# Side-chain requirements of an antibody Fv designed against a Levilactobacillus ADP-ribosylglycohydrolase

The target is an ADP-ribosylglycohydrolase from Levilactobacillus, or possibly one domain of it. The site addressed by the antibody Fv consists of an aspartate-rich loop and the neighbouring helical surface. All structures and outcomes described here are computed rather than measured, so every statement about binding is a prediction.

Target sequence: MATPNDDAQTYIRIYAGADGETHVDSNMAPGQTPSAMIIAALALMEHQDGHDLDRADFLQICQTLWDYHQARKDGNPE

Starting design: VH: EVQLQQSGPELVKPGASVKMSCKASGYDLTKYYTHWVKQKPGQGLEWIGYIRQDLGIIKYNEKFKGKATLTSDKSSSTAYMELSSLTSEDSAVYYCARISPDHYWGQGTLVTVSA VL: DIVMTQSPATLSVTPGDRVSLSCRASQSIIIYLHWYRQKSHESPRLLIKYLNALESGIPSRFSGSGSGSDFTLSINSVEPEDVGVYYCQNTVNPPYTFGSGTKLEIK

Folding the sequences together gives this model.
């Protein structure tokens, strides 16, 4: 998928590379991109069909994803 | 105080239809997803679909399209499921549930299809 | 559709035993795995949501773990009240499929 070529618009692109890993590309400053991705995820989850998000559920999902991510870093080949 | 109260057992003949209800106390049912789940006697749980009326959203498990119809009524805070063209395979307990943000399950409605 | 496979079908144990119930998804569901217990003639009751989060009011002897497609419900020290059928459920995408269940019996 082509990256938007519009200097007036901010973008974040998430894609699966040939190596099977998730890649992120953006024209945002690197320090701002993670927070923007979290805000976007929250917005998507608030509008996801079949799920009513509240603050407690969001925080629990984040905690569990942190644990899941850490387990993969500790050399568990998955 | 939040409760889901389902309608009583139904004994019906093959080929007929049945409509069961799920009344919410303590909240406006139309503002949350209400899920429906089938359980045949002595067997596991099967997800049928969900409905959220204020957003106009209904989703069915493909297995139940044409079999189940989900509706709800704001004034009574009640969800409904109608099963059509009943066969013995439809004999089961049917649960309604709210699974997010909190979990509440109805007590189940037994449907028995008998010639 | 994501197929949820549970094993064993039946597990007979003595009070105080440590037990593990297995649930496998036919494709990765990341963390969107939930565990329920259903006692005879009752509605299912949520035990653990999102892989490892213990639901309020559930005893701490219950815990969940997993790797995105292979999941385990553990009961540290089984009590007689734990008798029932245990189901896992995927909620990553509809249909929100359940496993076939593991029946836990106490001797």
């Amino acid at each position: 998928m082509a990256t938007p070529n519009d200097d007036a618009q901010t973008y974040i692109r998430i894609y699966a590379g040939a190596d099977g890993e998730t890649h992120v590309d953006s024209n945002m400053a690197p320090g701002q991109t993670p927070s923007a991705m979290i805000i976007a995820a929250l917005a998507l989850m608030e509008h996801q069909d079949g799920h009513d998000l509240d603050r407690a559920d969001f925080l629990q999902i984040c905690q569990t994803l942190w644990d899941y991510h850490q387990a993969r870093k500790d050399g568990n080949p998955e | 105080e939040v409760q889901l109260q389902q309608s009583g057992p139904e004994l019906v003949k093959p080929g007929a239809s049945v409509k069961m209800s799920c009344k919410a106390s303590g909240y406006d049912l139309t503002k949350y997803y209400t899920h429906w789940v089938k359980q045949k006697p002595g067997q596991g749980l099967e997800w049928i679909g969900y409905i959220r009326q204020d957003l106009g959203i209904i989703k069915y498990n493909e297995k139940f399209k044409g079999k189940a119809t989900l509706t709800s009524d704001k004034s009574s805070s009640t969800a409904y499921m109608e099963l059509s063209s009943l066969t013995s395979e439809d004999s089961a307990v049917y649960y309604c549930a709210r699974i997010s943000p909190d979990h509440y399950w109805g007590q189940g409605t037994l449907v028995t299809v008998s010639a | 559709d994501i197929v949820m496979t549970q094993s064993p079908a039946t597990l007979s144990v003595t009070p105080g035993d440590r037990v593990s119930l297995s649930c496998r998804a036919s494709q990765s569901i990341i963390i969107y795995l939930h565990w329920y217990r259903q006692k005879s003639h009752e509605s299912p009751r949520l035990l653990i949501k999102y892989l490892n989060a213990l639901e309020s009011g559930i005893p701490s002897r219950f815990s969940g773990s997993g790797s995105g497609s292979d999941f385990t419900l553990s009961i540290n020290s089984v009590e007689p009240e734990d008798v029932g059928v245990y189901y896992c459920q995927n909620t990553v995408n509809p249909p929100y499929t359940f496993g076939s269940g593991t029946k836990l019996e106490i001797k």

Numbering runs sequentially along each chain, without an antibody numbering scheme. Binder residues are labelled heavy or light. The target's loop runs through Gln48, Asp49, Gly50, His51 and Asp52 to Asp54, and the helix that follows presents Asp57, Gln60, Ile61, Thr64, Leu65, Asp67 and Tyr68. In the starting model, the heavy chain mainly meets the loop and the light chain mainly meets the helix. Each variant is built on and compared with the baseline, the best design up to that point.

## 1. The first CDR of each chain

Heavy Tyr32Val + light Ile31Thr + light Tyr32His ranks far lower than the starting design. In the baseline, light Ile31 packs against target Ile61, Thr64, Leu65 and Tyr68, while heavy Tyr32 and light Tyr32 only graze target Asp52 and Ile61, respectively. The variant has no reliable pose from which to read new contacts. A smaller, more polar threonine plausibly suits the hydrophobic helix face poorly, but the three replacements cannot be separated.

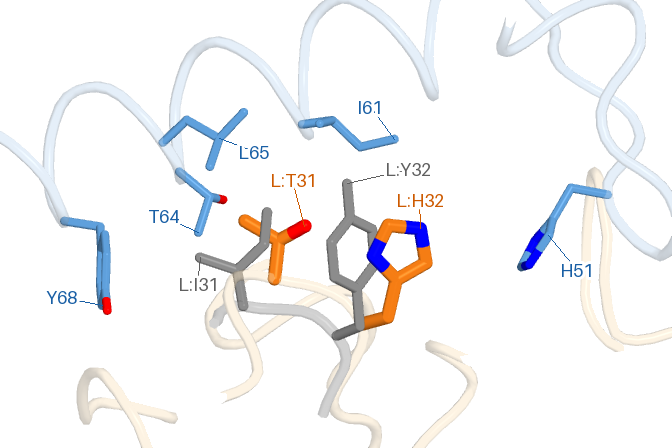
Light Ile31Thr + light Tyr32His, laid onto the baseline pose near target Ile61, Thr64, Leu65 and Tyr68, with old side chains gray, new ones orange and target residues blue. These views use one predicted model apiece and draw its polar contacts as dashes; only those that persist from model to model count as bonds in the text.

## 2. Heavy position 33 in CDR-H1

Heavy Tyr33Phe is predicted to weaken binding. The tyrosine lies along the target loop from Asp49 to Asp52, hydrogen-bonding to the backbone of Gly50 and, through its own backbone, to Asp52. Phenylalanine keeps the ring but lacks the hydroxyl, and the complex is no longer modelled with confidence. In these surroundings, the hydroxyl may help to locate the loop.

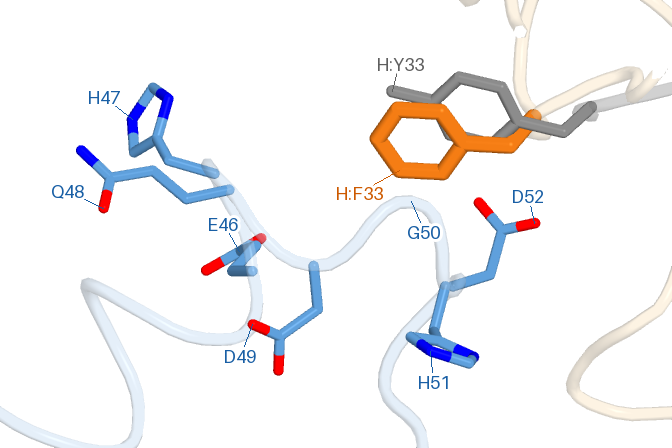
Heavy Tyr33Phe beside target residues Glu46 to Asp52.

## 3. CDR-H1, CDR-H3 and CDR-L2

With heavy Tyr32Asn + heavy Ser100Asp + light Leu51Ile, predicted binding is sharply reduced. Heavy Ser100 originally hydrogen-bonds to the backbone of target Asp52, whereas heavy Tyr32 and light Leu51 make only glancing contact with target Asp52 and Thr64. No dependable pose emerges. Repulsion between the new aspartate and the acidic loop is a reasonable suspicion, although that replacement is not tested alone.

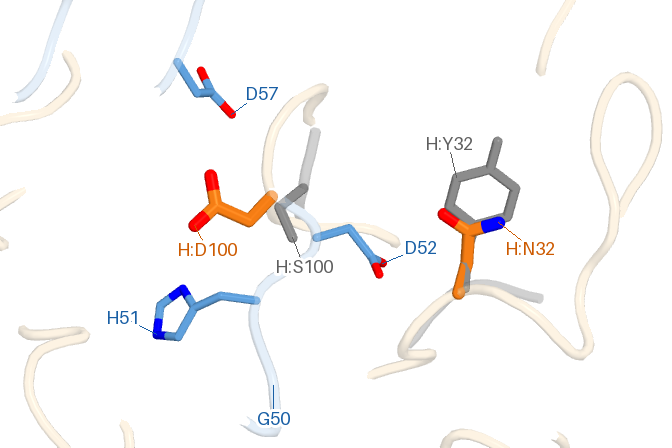
Heavy Ser100Asp + heavy Tyr32Asn, laid onto the baseline pose near target Gly50, His51, Asp52 and Asp57.

## 4. CDR-H3, CDR-L2 and CDR-L3

The variant heavy Ser100Gln + light Tyr50Val + light Tyr96Phe ranks much worse. Each replacement disturbs an existing contact: heavy Ser100 bonds to the target Asp52 backbone, light Tyr50 rests on target Ile61, and light Tyr96 hydrogen-bonds to target His51. Glutamine is longer than serine, valine has less reach than tyrosine, and phenylalanine offers no hydroxyl. Any of these could matter, and the resulting pose is too uncertain to distinguish them.

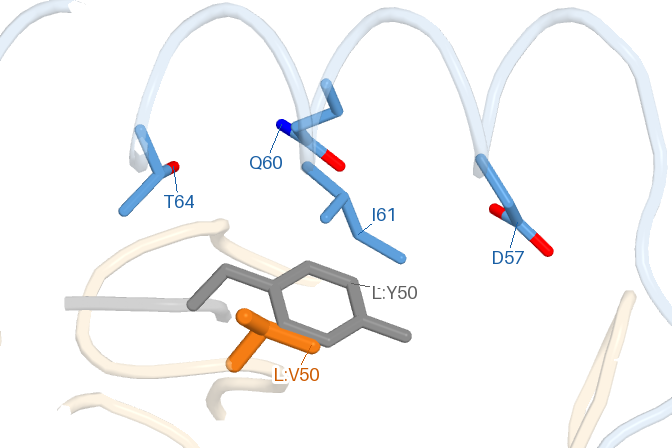
Light Tyr50Val near target Asp57, Gln60, Ile61 and Thr64.

## 5. CDR-H1, CDR-L2 and CDR-L3

Heavy Lys31Ala + light Tyr50His + light Thr91Ser leaves predicted binding essentially unchanged. Heavy Ala31 brushes target Asp52 as the lysine does, and light His50 preserves the packing on target Ile61, suggesting that another flat ring can serve there. Light Ser91 gives up the threonine's marginal contact with target His51.

Elsewhere, heavy His35 gains a hydrogen bond to the target Gly50 backbone. Heavy Tyr33 loses its bond to that backbone and its packing on target Asp52, and heavy Pro101 leaves target Asp54. The starting design remains the baseline.

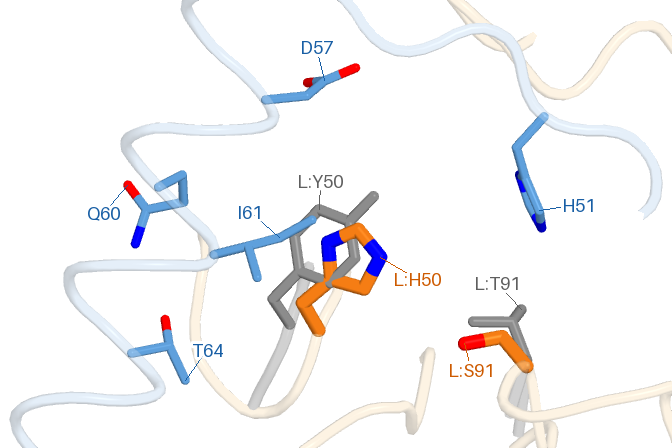
Light Tyr50His + light Thr91Ser near target His51, Asp57, Gln60, Ile61 and Thr64.

## 6. Light position 91 in CDR-L3

Light Thr91Arg improves predicted binding. Threonine scarcely reaches target His51, whereas arginine forms a hydrogen bond with it. The longer residue appears to close a gap at the loop, and its positive charge may also suit the acidic surroundings, though no salt bridge is seen. This variant becomes the baseline.

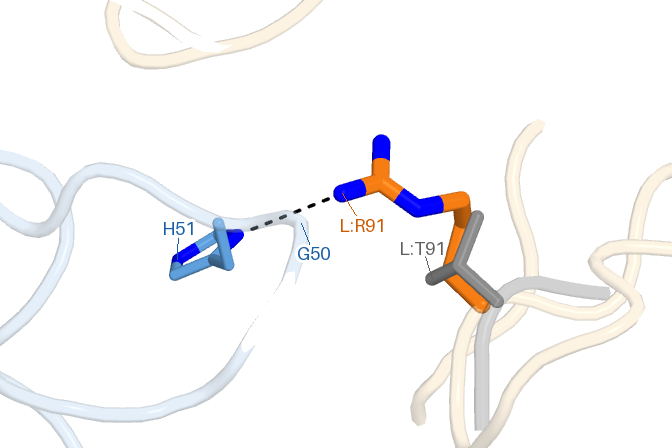
Light Thr91Arg beside target Gly50 and His51.

## 7. Adjacent positions in CDR-H1

Heavy Tyr32Glu + heavy Tyr33Phe ranks lower than the new baseline. Heavy Glu32 loses the tyrosine's faint contact with target Asp52. Heavy Phe33 only skims target Gly50, His51 and Asp52, without the former close packing or hydrogen bonds, and heavy Ile57 parts from target Asp49. The heavy chain seems to loosen its hold on the loop, which could reflect the missing hydroxyl, the added negative charge or both.

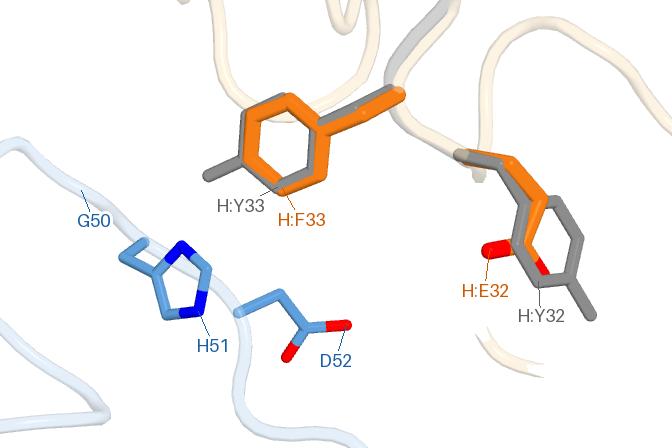
Heavy Tyr33Phe + heavy Tyr32Glu near target Gly50, His51 and Asp52, with the baseline binder laid onto the new pose.

## 8. CDR-H3 and CDR-L1

Predicted binding is reduced by heavy Ser100Asn + light Ser28Met. In the baseline, heavy Ser100 bonds to the target Asp52 backbone, while light Ser28 lies at the fringe of target Tyr68. The variant cannot be placed reliably. Aspartate, glutamine and asparagine at heavy position 100 have now each accompanied a decline, which suggests limited room there, although other replacements are always present.

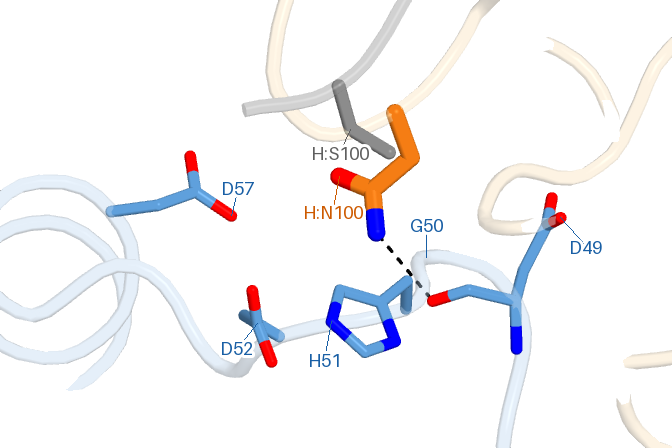
Heavy Ser100Asn near target Asp49, Gly50, His51, Asp52 and Asp57.

## 9. CDR-H1, CDR-L1 and CDR-L2

Heavy Tyr33Pro + light Ile30Val + light Tyr50Gly ranks far worse. Proline removes both the ring that lies along the target loop and the backbone NH available for bonding to target Asp52. Valine shortens the side chain resting on target Tyr68, and glycine removes the one covering target Ile61. Both halves of the interface probably suffer, but without a trustworthy pose their shares are unknown.

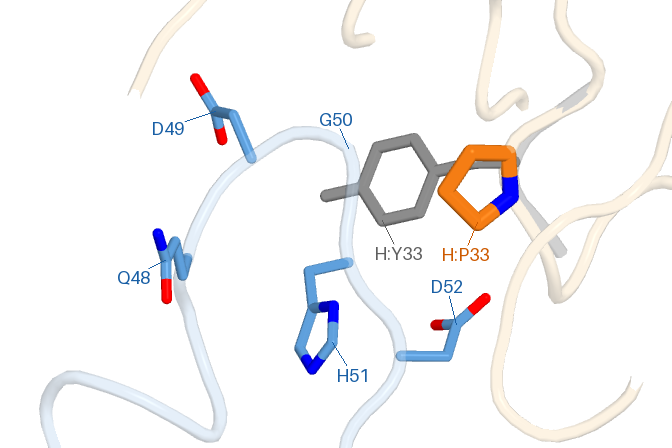
Heavy Tyr33Pro, laid onto the baseline pose beside target Gln48 to Asp52.

## 10. Light position 31 in CDR-L1

Light Ile31Asp is predicted to weaken binding greatly. Isoleucine fits against the largely nonpolar patch of target Ile61, Thr64, Leu65 and Tyr68, whereas the aspartate variant finds no well-defined pose. A carboxylate here would presumably have to shed water with no positive partner to compensate. Together with the threonine in variant 1, this points to a need for a hydrophobic side chain.

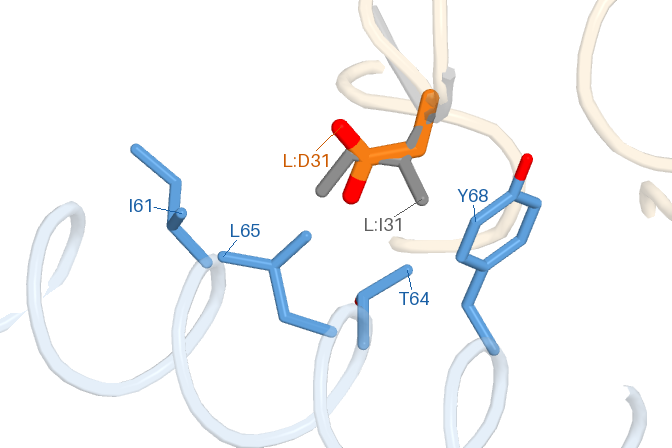
Light Ile31Asp, laid onto the baseline pose against target Ile61, Thr64, Leu65 and Tyr68.

## 11. Light position 50 in CDR-L2

Light Tyr50Val, on its own, ranks much lower. The tyrosine ring packs on target Ile61, and with valine the model settles on no convincing arrangement. This replacement could by itself account for the outcome of variant 4. Since histidine is tolerated in variant 5 and glycine accompanies a steep decline in variant 9, the position seems to need the reach and flat surface of a ring more than hydrophobicity alone.

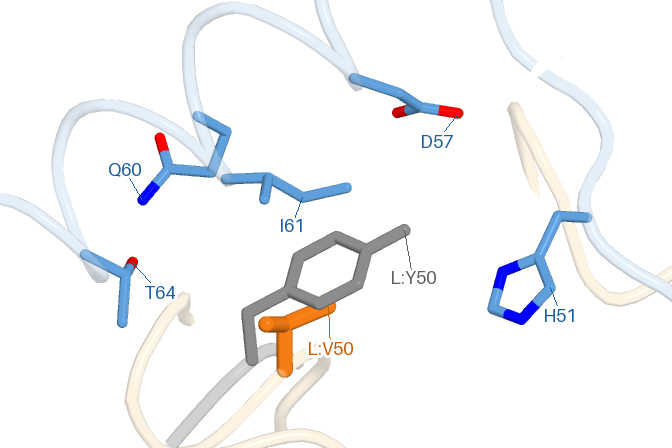
Light Tyr50Val near target His51, Asp57, Gln60, Ile61 and Thr64.

## 12. CDR-H2 and CDR-H3

Heavy Tyr50His + heavy Pro101Gly is predicted to strengthen binding. Heavy His50 keeps the tyrosine's packing on target Asp49 and Gly50. Heavy Gly101 exchanges the proline's contact with target Asp54 for a backbone hydrogen bond to target Asp57, consistent with glycine having the NH group that proline lacks.

Nearby, heavy Lys59 forms a salt bridge with target Asp49 as heavy Ile57 withdraws from it. Heavy Tyr32 and His35 also gain packing on target Asp52 and Gly50, respectively. The loop appears better seated, though neither replacement can be credited alone. Both are carried forward.

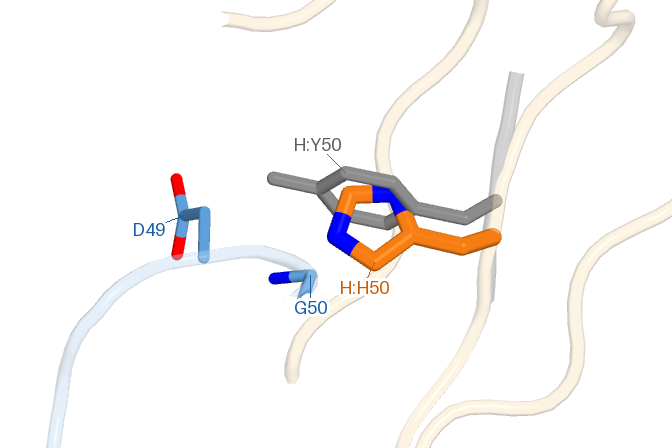
Heavy Tyr50His beside target Asp49 and Gly50.

## 13. CDR-H1 and CDR-L2

The combination heavy Tyr33Phe + light Leu51Ile ranks higher and becomes the baseline. Heavy Phe33 forgoes the tyrosine's hydrogen bonds to the backbone of target Gln48 and Gly50, but packs from Asp49 through Asp52 and retains its backbone bond to Asp52. Light Ile51 rests on target Thr64 as leucine does.

Heavy His50 gains a hydrogen bond to target Asp49, and light Tyr32 and Tyr50 gain packing on target Ile61 and Gln60, respectively, while light Asn52 loses its bond to target Thr64. The contrast with variants 2 and 7 suggests that context matters. The remodelled heavy chain may make the hydroxyl dispensable, or the light-chain replacement may outweigh its loss.

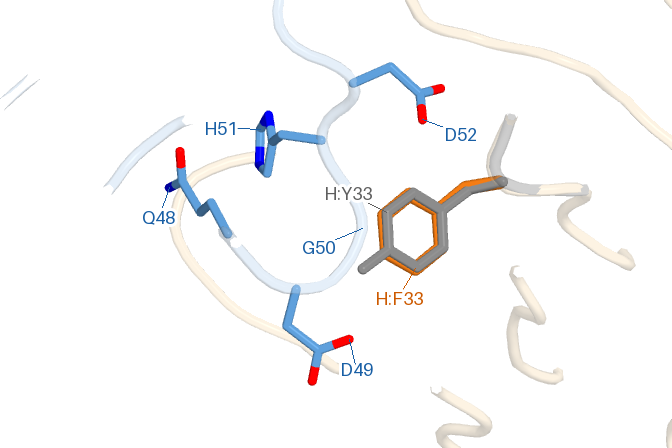
Heavy Tyr33Phe along target Gln48 to Asp52.

## 14. CDR-H1 and CDR-H3

Predicted binding is improved by heavy Tyr32Ile + heavy Ile99Leu + heavy Asp102Leu, and all three are retained. Heavy Ile32 packs on target Asp52 as the tyrosine does, and heavy positions 99 and 102 make no persistent target contact before or after. Light Tyr96 gains packing on target His51, while heavy Ser100 loses a hydrogen bond to target Asp52 but still bonds to its backbone. These contacts do not clearly explain the gain. Removing a negative charge near an acidic site, or reshaping CDR-H3, may contribute.

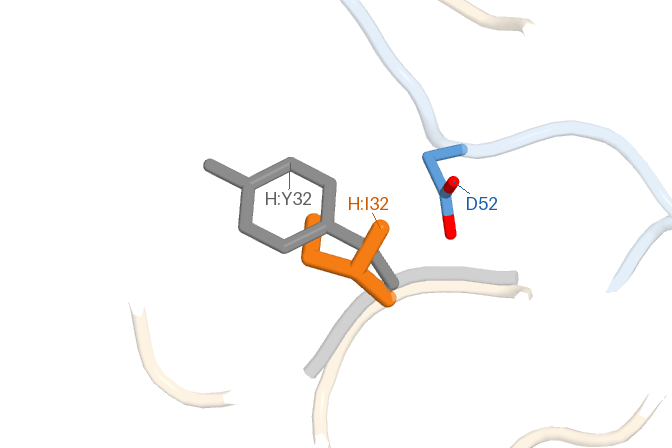
Heavy Tyr32Ile beside target Asp52.

## 15. Light position 30 in CDR-L1

Light Ile30Tyr ranks far worse than the baseline. The tyrosine keeps the isoleucine's contact with target Tyr68 and extends to Leu65. New hydrogen bonds also join heavy Ser100 to target Asp52 and the light Tyr50 backbone to target Thr64. However, light Ile31 loses target Tyr68, light Tyr32 loses target Ile61, and heavy His50 loses its bond to the target Gly50 backbone. The bulky ring seems to gain its own contact by displacing its neighbours.

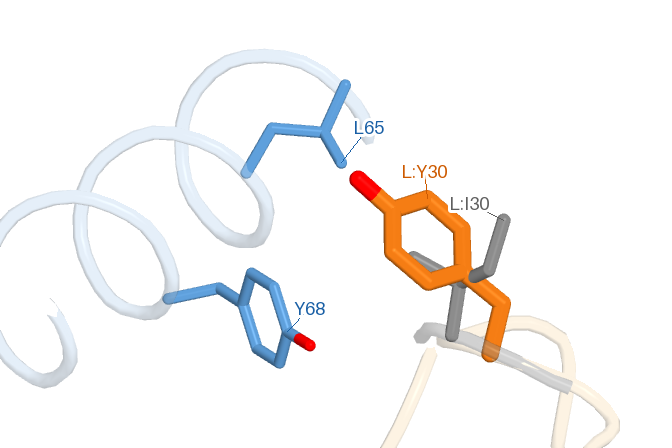
Light Ile30Tyr beside target Leu65 and Tyr68.

## The resulting design and the requirements of the site

The best design is variant 14, which ranks far better than the start and has a moderately confident predicted interface. It carries heavy Tyr32Ile + Tyr33Phe + Tyr50His + Ile99Leu + Pro101Gly + Asp102Leu and light Leu51Ile + Thr91Arg.

Final design: VH: EVQLQQSGPELVKPGASVKMSCKASGYDLTKIFTHWVKQKPGQGLEWIGHIRQDLGIIKYNEKFKGKATLTSDKSSSTAYMELSSLTSEDSAVYYCARLSGLHYWGQGTLVTVSA VL: DIVMTQSPATLSVTPGDRVSLSCRASQSIIIYLHWYRQKSHESPRLLIKYINALESGIPSRFSGSGSGSDFTLSINSVEPEDVGVYYCQNRVNPPYTFGSGTKLEIK

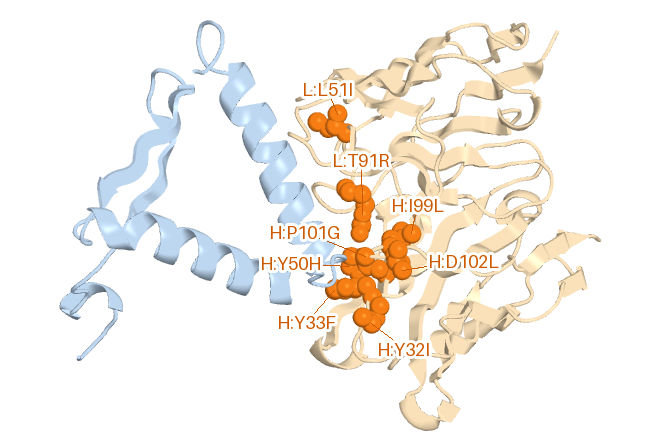
The whole final complex, with the target pale blue, the binder pale orange and side chains that differ from the start shown as orange spheres.

At the target loop, the predictions favor an aromatic ring at heavy position 33, surrounded by hydrogen-bonding partners. Heavy His35, heavy His50 and light Arg91 bond to the target Gly50 backbone, and light Arg91 and Tyr96 engage target His51. With this support, phenylalanine can serve at heavy position 33. Small residues appear to suit heavy positions 100 and 101, where serine meets the target Asp52 backbone and glycine bonds to target Asp57. Positive side chains complement the target's aspartates, with heavy Lys59 at Asp49, heavy Arg52 at Asp52 and light Lys49 at Asp57, although these pairings are not tested directly.

On the target helix, the predictions favor closely fitted packing: a hydrophobic residue at light position 31 against Ile61, Thr64, Leu65 and Tyr68, a ring at light position 50 over Ile61, and a compact isoleucine at light position 30 beside Tyr68. They argue against charge at light position 31, a short side chain at light position 50 and a bulky ring at light position 30. More tentatively, because the evidence comes from combined replacements, they disfavor new acidic residues facing the loop, proline at heavy position 33 and enlargement of heavy Ser100.